# Side-chain changes in a nanobody designed against a Paenibacillus WYL domain-containing protein

Target, a WYL domain-containing protein from Paenibacillus (possibly a single domain of it): MRMAMGQIIEIVYLDKAGKITQRKIEVLAIRDGRIRATCLTAGAPRVFLLSNILAWHPVRGQKYA

Starting nanobody (VHH): EVQLVESGGGLVQPGGSLTLSCAASGFSVSIHFMAWYRQAPGKKRELVAGINIMDLPVYDDSVKGRFTISRDNAKNSVYLQMNSLRAEDTAVYYCARLDFSPSSPARLVWGQGTLVTVSS

The target site comprised strand residues E10, V12, L14, I20, Q22 and L54 to H57, helical residues L50 to N52, and loop residues M3 and I53. Numbering is sequential along each chain and follows no antibody scheme.

In the starting design, CDR2 lay against the target's helical segment, CDR1 met target L54, and framework residue L47 touched target L14. CDR3 spread across the strands around target V12, Q22 and H57.

All structures and outcomes were computed, and none was measured experimentally. Each trial was built on and compared with the best design so far, called the parent.

## 1. F33L

F33L in CDR1 ranked far lower than the parent and was dropped. Binder F33 had rested against target L54, whereas the variant could not be placed reliably on the target. Leucine is also hydrophobic, so the loss may reflect a need for the breadth of an aromatic ring.

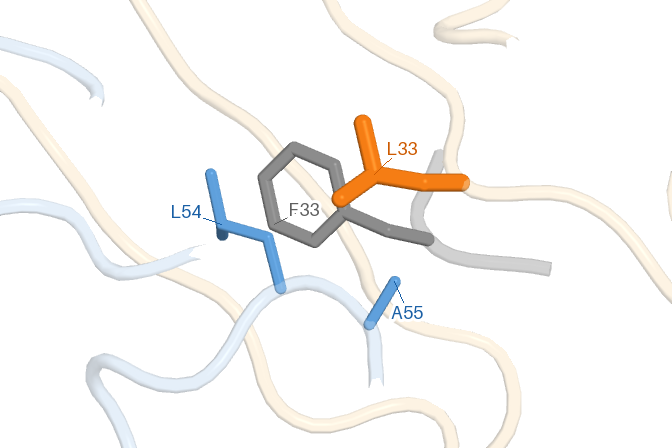
F33L near target L54 and A55, with the old side chain in gray, the new one in orange and target residues in blue. These views use one predicted model apiece and draw its polar contacts as dashes; a bond that most other predictions lack is treated as absent in the text.

## 2. L98I

Computed binding went down sharply with L98I in CDR3, and leucine was retained. Both isomers contacted target V12 and L54. Binder S104 gained a backbone hydrogen bond to target Q22, but binder V58 lost contact with target S51 and N52. Branching closer to the backbone may have shifted how the nanobody sat.

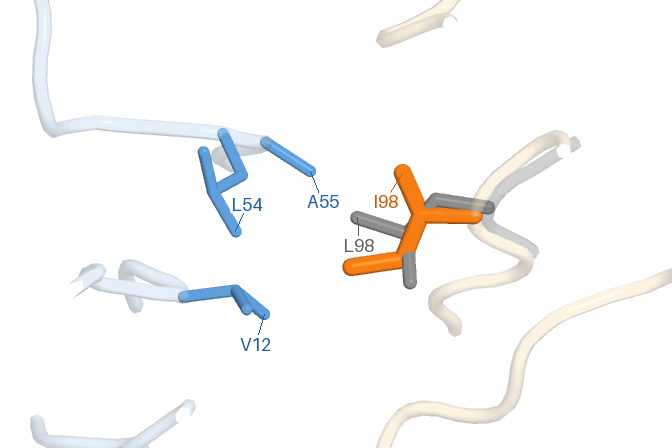
L98I beside target V12, L54 and A55.

## 3. P105L

P105L in CDR3 left the ranking essentially unchanged and was not adopted. Proline and leucine each only grazed target Q22, suggesting that the extra hydrophobic surface had little to cover.

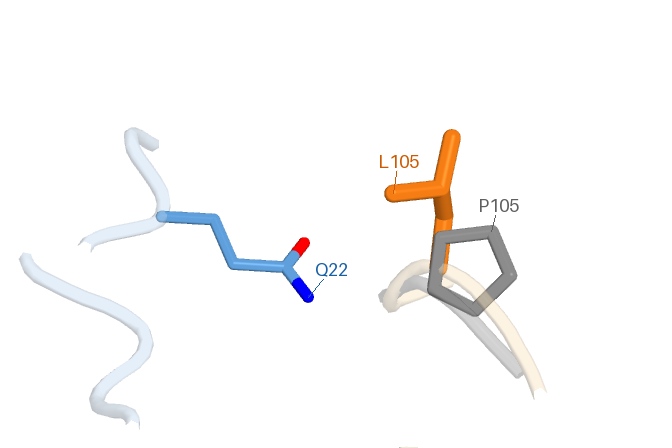
P105L near target Q22.

## 4. F33I

The calculation strongly disfavored F33I, and the parent stood. With the ring that had met target L54 removed, no dependable binding pose emerged. Isoleucine, like leucine, appeared to be a poor substitute for a flat aromatic face.

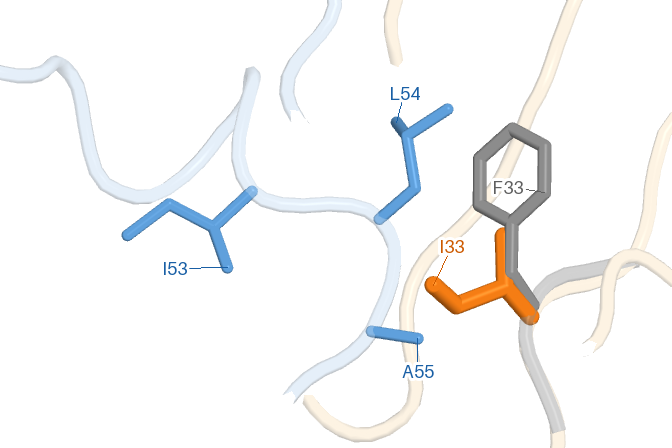
F33I laid onto the parent's pose, with target I53, L54 and A55.

## 5. F100W

F100W in CDR3 was predicted to stabilize the complex, and the variant became the parent. Tryptophan kept phenylalanine's contacts with target E10, V12, A55, W56 and H57 but gave up those with I11 and Q22. The gain therefore did not come from reaching more residues; the larger indole may have fitted the remaining strand surface more closely.

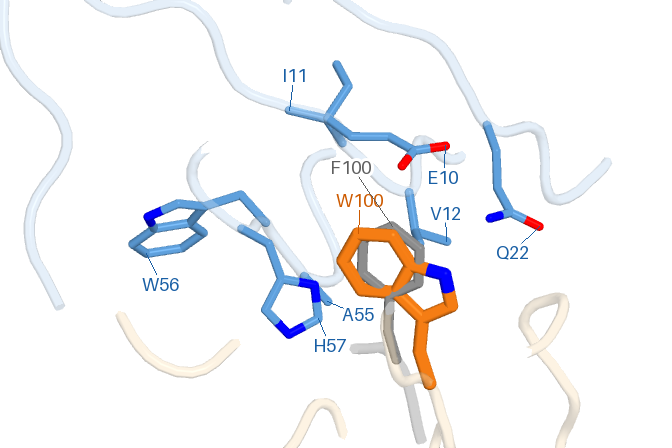
F100W among target E10, I11, V12, Q22, A55, W56 and H57.

## 6. P57I

With P57I in CDR2, computed binding held about level, so the parent was kept. Either side chain made only glancing contact with target S51, as expected for a position at the rim of the interface.

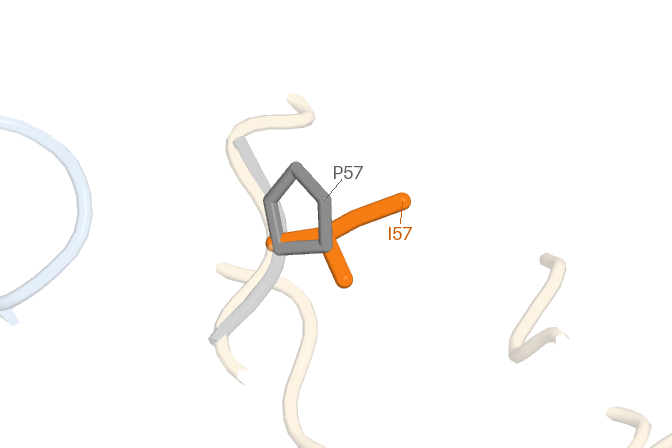
P57I, with no target residue close enough to be drawn.

## 7. W100K and P102Y

Together, W100K and P102Y in CDR3 ranked lower and were discarded. Binder K100 formed a salt bridge with target E10 and touched target V12 and Q22, but lacked tryptophan's contacts with target A55, W56 and H57. Binder Y102 met target H57 as proline had, while binder M54 lost contact with target W56. The charge pair probably did not compensate for the lost aromatic packing, although the two changes were not tested separately.

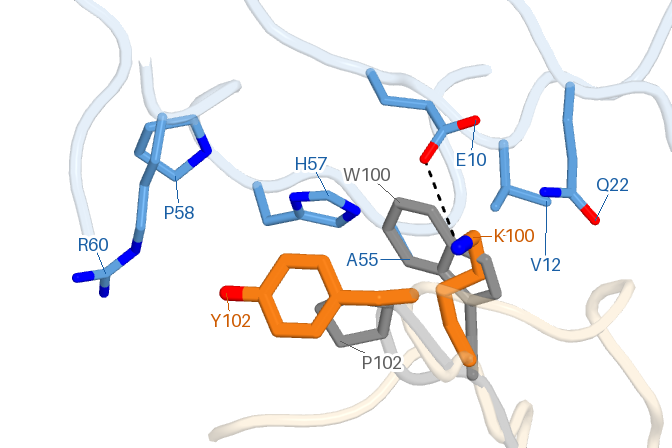
W100K and P102Y with target residues including E10, V12, Q22, A55 and H57.

## 8. W100L

W100L was predicted to destabilize the complex greatly, and tryptophan stayed. Leucine still reached target V12, A55, W56 and H57, but no longer E10. A small aliphatic group presumably covered this broad patch less fully than the indole did.

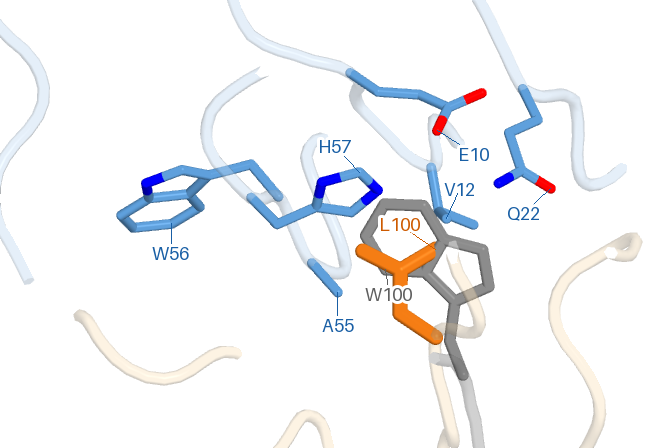
W100L beside target E10, V12, Q22, A55, W56 and H57.

## 9. L56Y

Computed binding went down with L56Y in CDR2, which was set aside. Tyrosine lay against target L50 and S51 as leucine had, but binder V58 lost its contact with target N52. The bulkier ring may have nudged this part of CDR2 away from the helix.

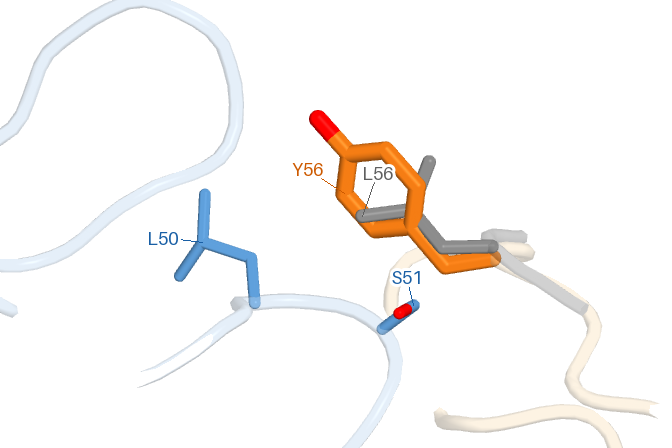
L56Y next to target L50 and S51.

## 10. L56D

L56D ranked far below the parent and was rejected. Leucine had covered target L50 and S51, whereas aspartate made no lasting contact. Binder N52 also lost its hydrogen bonds to the backbone of target L50 and I53, and binder I53 parted from target W56. A short, charged side chain is costly to bury against a leucine, which may have loosened the surrounding loop.

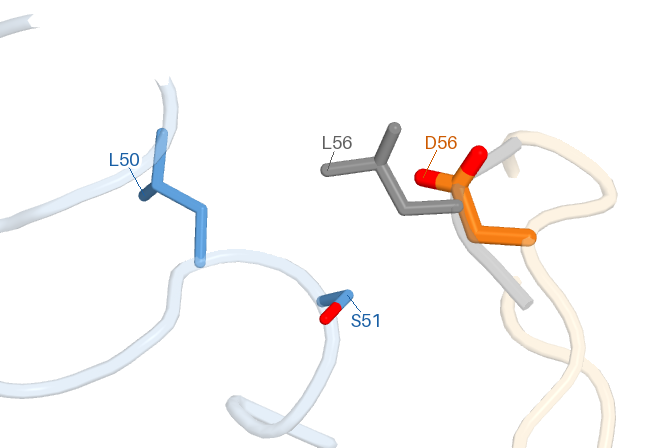
L56D next to target L50 and S51.

## 11. P105H

The calculation was about indifferent to P105H, and proline remained. Histidine merely brushed target Q22, as proline did. Since neither a hydrophobic nor a polar replacement mattered much, this CDR3 side chain seemed to contribute little.

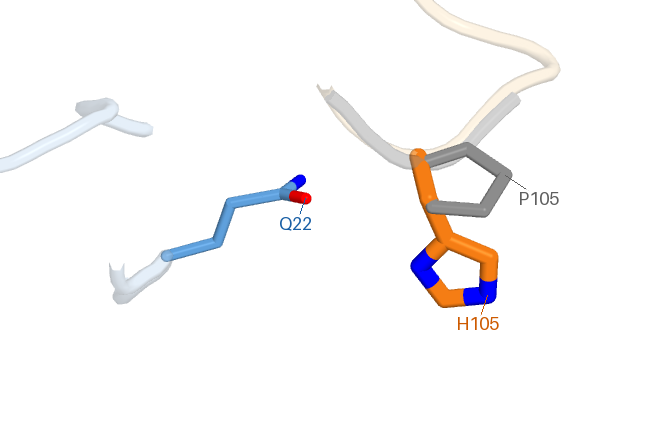
P105H near target Q22.

## 12. F33L

F33L, now made in the parent carrying W100, again ranked far lower and was dropped. The parent's ring contacted target L54, while the leucine variant had no trustworthy pose. Tryptophan in CDR3 apparently could not offset the loss of the CDR1 aromatic.

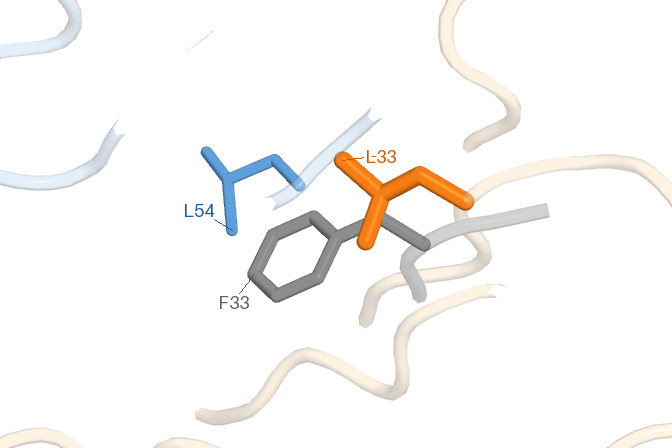
F33L beside target L54.

## 13. S103G

S103G in CDR3 was favored by the calculation and carried forward. Serine had made no persistent contact, whereas glycine formed a backbone hydrogen bond to target E10. Glycine allows backbone angles that are strained for other residues, and this may have let the loop turn toward the target.

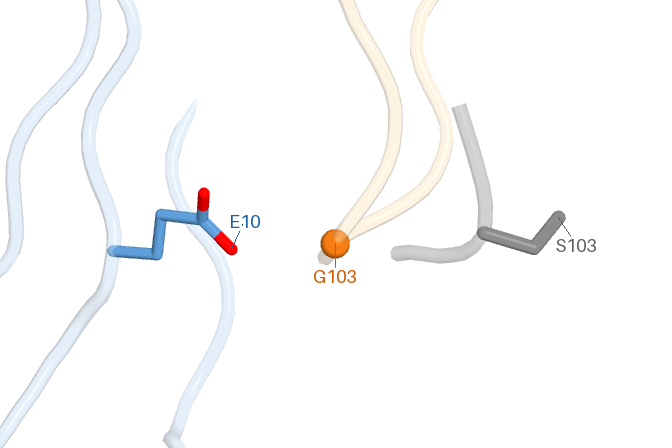
S103G near target E10, with the earlier binder laid onto the variant's pose.

## 14. W100F

The reversion W100F sent computed binding steeply down and was not kept. Phenylalanine retained tryptophan's partners and regained target I11 and Q22. However, binder G103 lost its hydrogen bond to target E10, and binder L108 lost contact with target I20. Tryptophan may thus have helped to position the rest of CDR3.

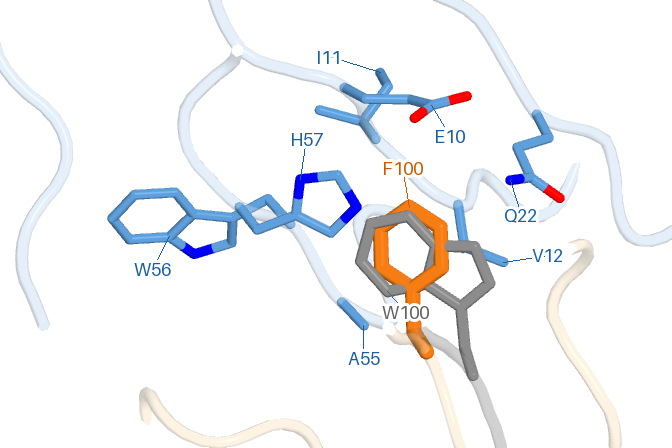
W100F among target E10, I11, V12, Q22, A55, W56 and H57.

## 15. N52I

N52I in CDR2 was heavily disfavored, leaving the parent in place. Binder N52 had hydrogen-bonded to the backbone of target L50 and I53; isoleucine, whose side chain cannot do so, leaned on target L54 instead. Binder M54 and L56 both lost contact with target L50, as did binder V58 with target S51. The amide therefore appeared to hold CDR2 in register against the helix.

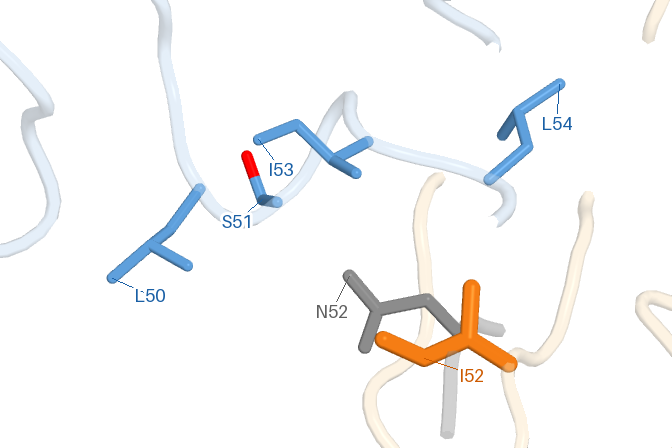
N52I with target L50, S51, I53 and L54.

## 16. L98V and W100M

Combining L98V and W100M in CDR3 was predicted to destabilize the complex severely, and neither was retained. In the parent, binder L98 contacted target V12 and L54, and binder W100 covered the adjoining strand patch. The variant's placement was too uncertain to assign contacts. Shrinking both side chains plausibly removed too much packing, but their separate shares were unknown.

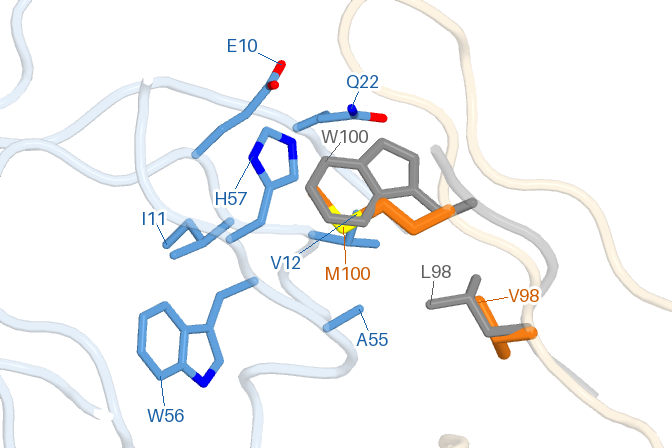
L98V and W100M with target residues including E10, V12, A55, W56 and H57.

## 17. F33W and P57Q

The variant with F33W in CDR1 and P57Q in CDR2 ranked higher and became the parent. Binder W33 sat against target L54 as phenylalanine had, and binder Q57, like proline, scarcely reached target S51. The contacts alone did not explain the gain. A broader ring over target L54 would fit the earlier results at both positions, but neither change was isolated.

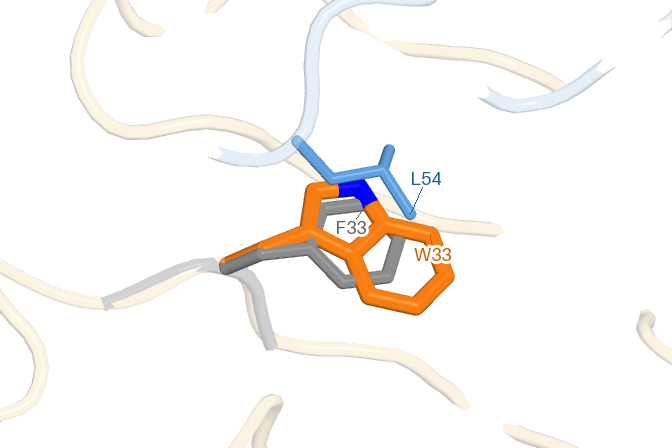
F33W beside target L54.

## 18. L98K and A106I

Computed binding fell far below the parent's with L98K and A106I in CDR3, and both were discarded. Binder L98 had contacted target V12 and L54, while binder A106 had touched target V12 and made a backbone hydrogen bond to target Q22. No reliable pose was found for the variant. A charge on this hydrophobic patch, crowding by isoleucine, or both could have been responsible.

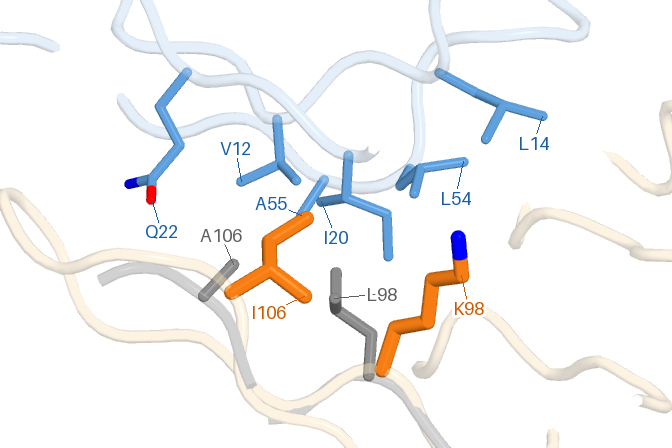
L98K and A106I laid onto the parent's pose, with target V12, L14, I20, Q22, L54 and A55.

## Final design and target preferences

The best design carried F33W, P57Q, F100W and S103G. It ranked far higher than the starting nanobody, and its interface was predicted with confidence.

Final sequence: EVQLVESGGGLVQPGGSLTLSCAASGFSVSIHWMAWYRQAPGKKRELVAGINIMDLQVYDDSVKGRFTISRDNAKNSVYLQMNSLRAEDTAVYYCARLDWSPGSPARLVWGQGTLVTVSS

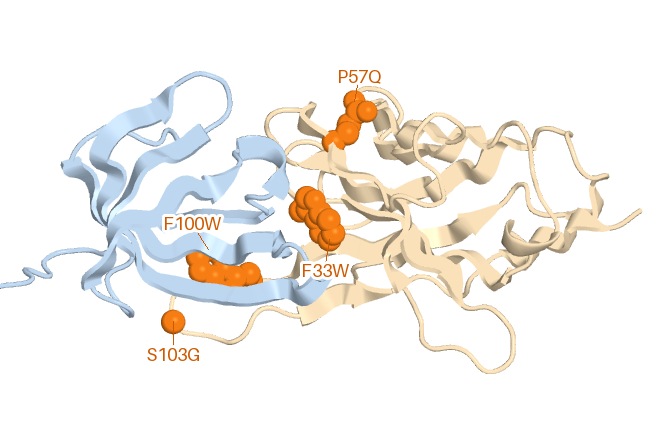
The final complex, with the target in pale blue, the binder in pale orange and side chains that differ from the start as orange spheres.

The predictions favored broad aromatic side chains over the target's strands. Tryptophan was preferred at binder position 100, across target E10, V12 and A55 to H57. Binder position 33 called for a ring against target L54, with tryptophan present in the best design. Leucine at binder position 98 bridged target V12 and L54, and even its isomer was disfavored.

At the target helix, the calculation favored binder N52 for hydrogen bonds to the target backbone, supported by a medium-sized hydrophobic residue, leucine, at binder position 56. In CDR3 it preferred glycine at 103, which made a backbone hydrogen bond to target E10, while binder S104 and A106 made backbone hydrogen bonds to target Q22. Binder positions 57 and 105 tolerated the replacements tried.

By these predictions, a binder should avoid aliphatic residues at 33 or 100, isoleucine at 52 or 98, and aspartate or tyrosine at 56. Lysine at 98 or 100 was also disfavored, though each was examined only alongside another change.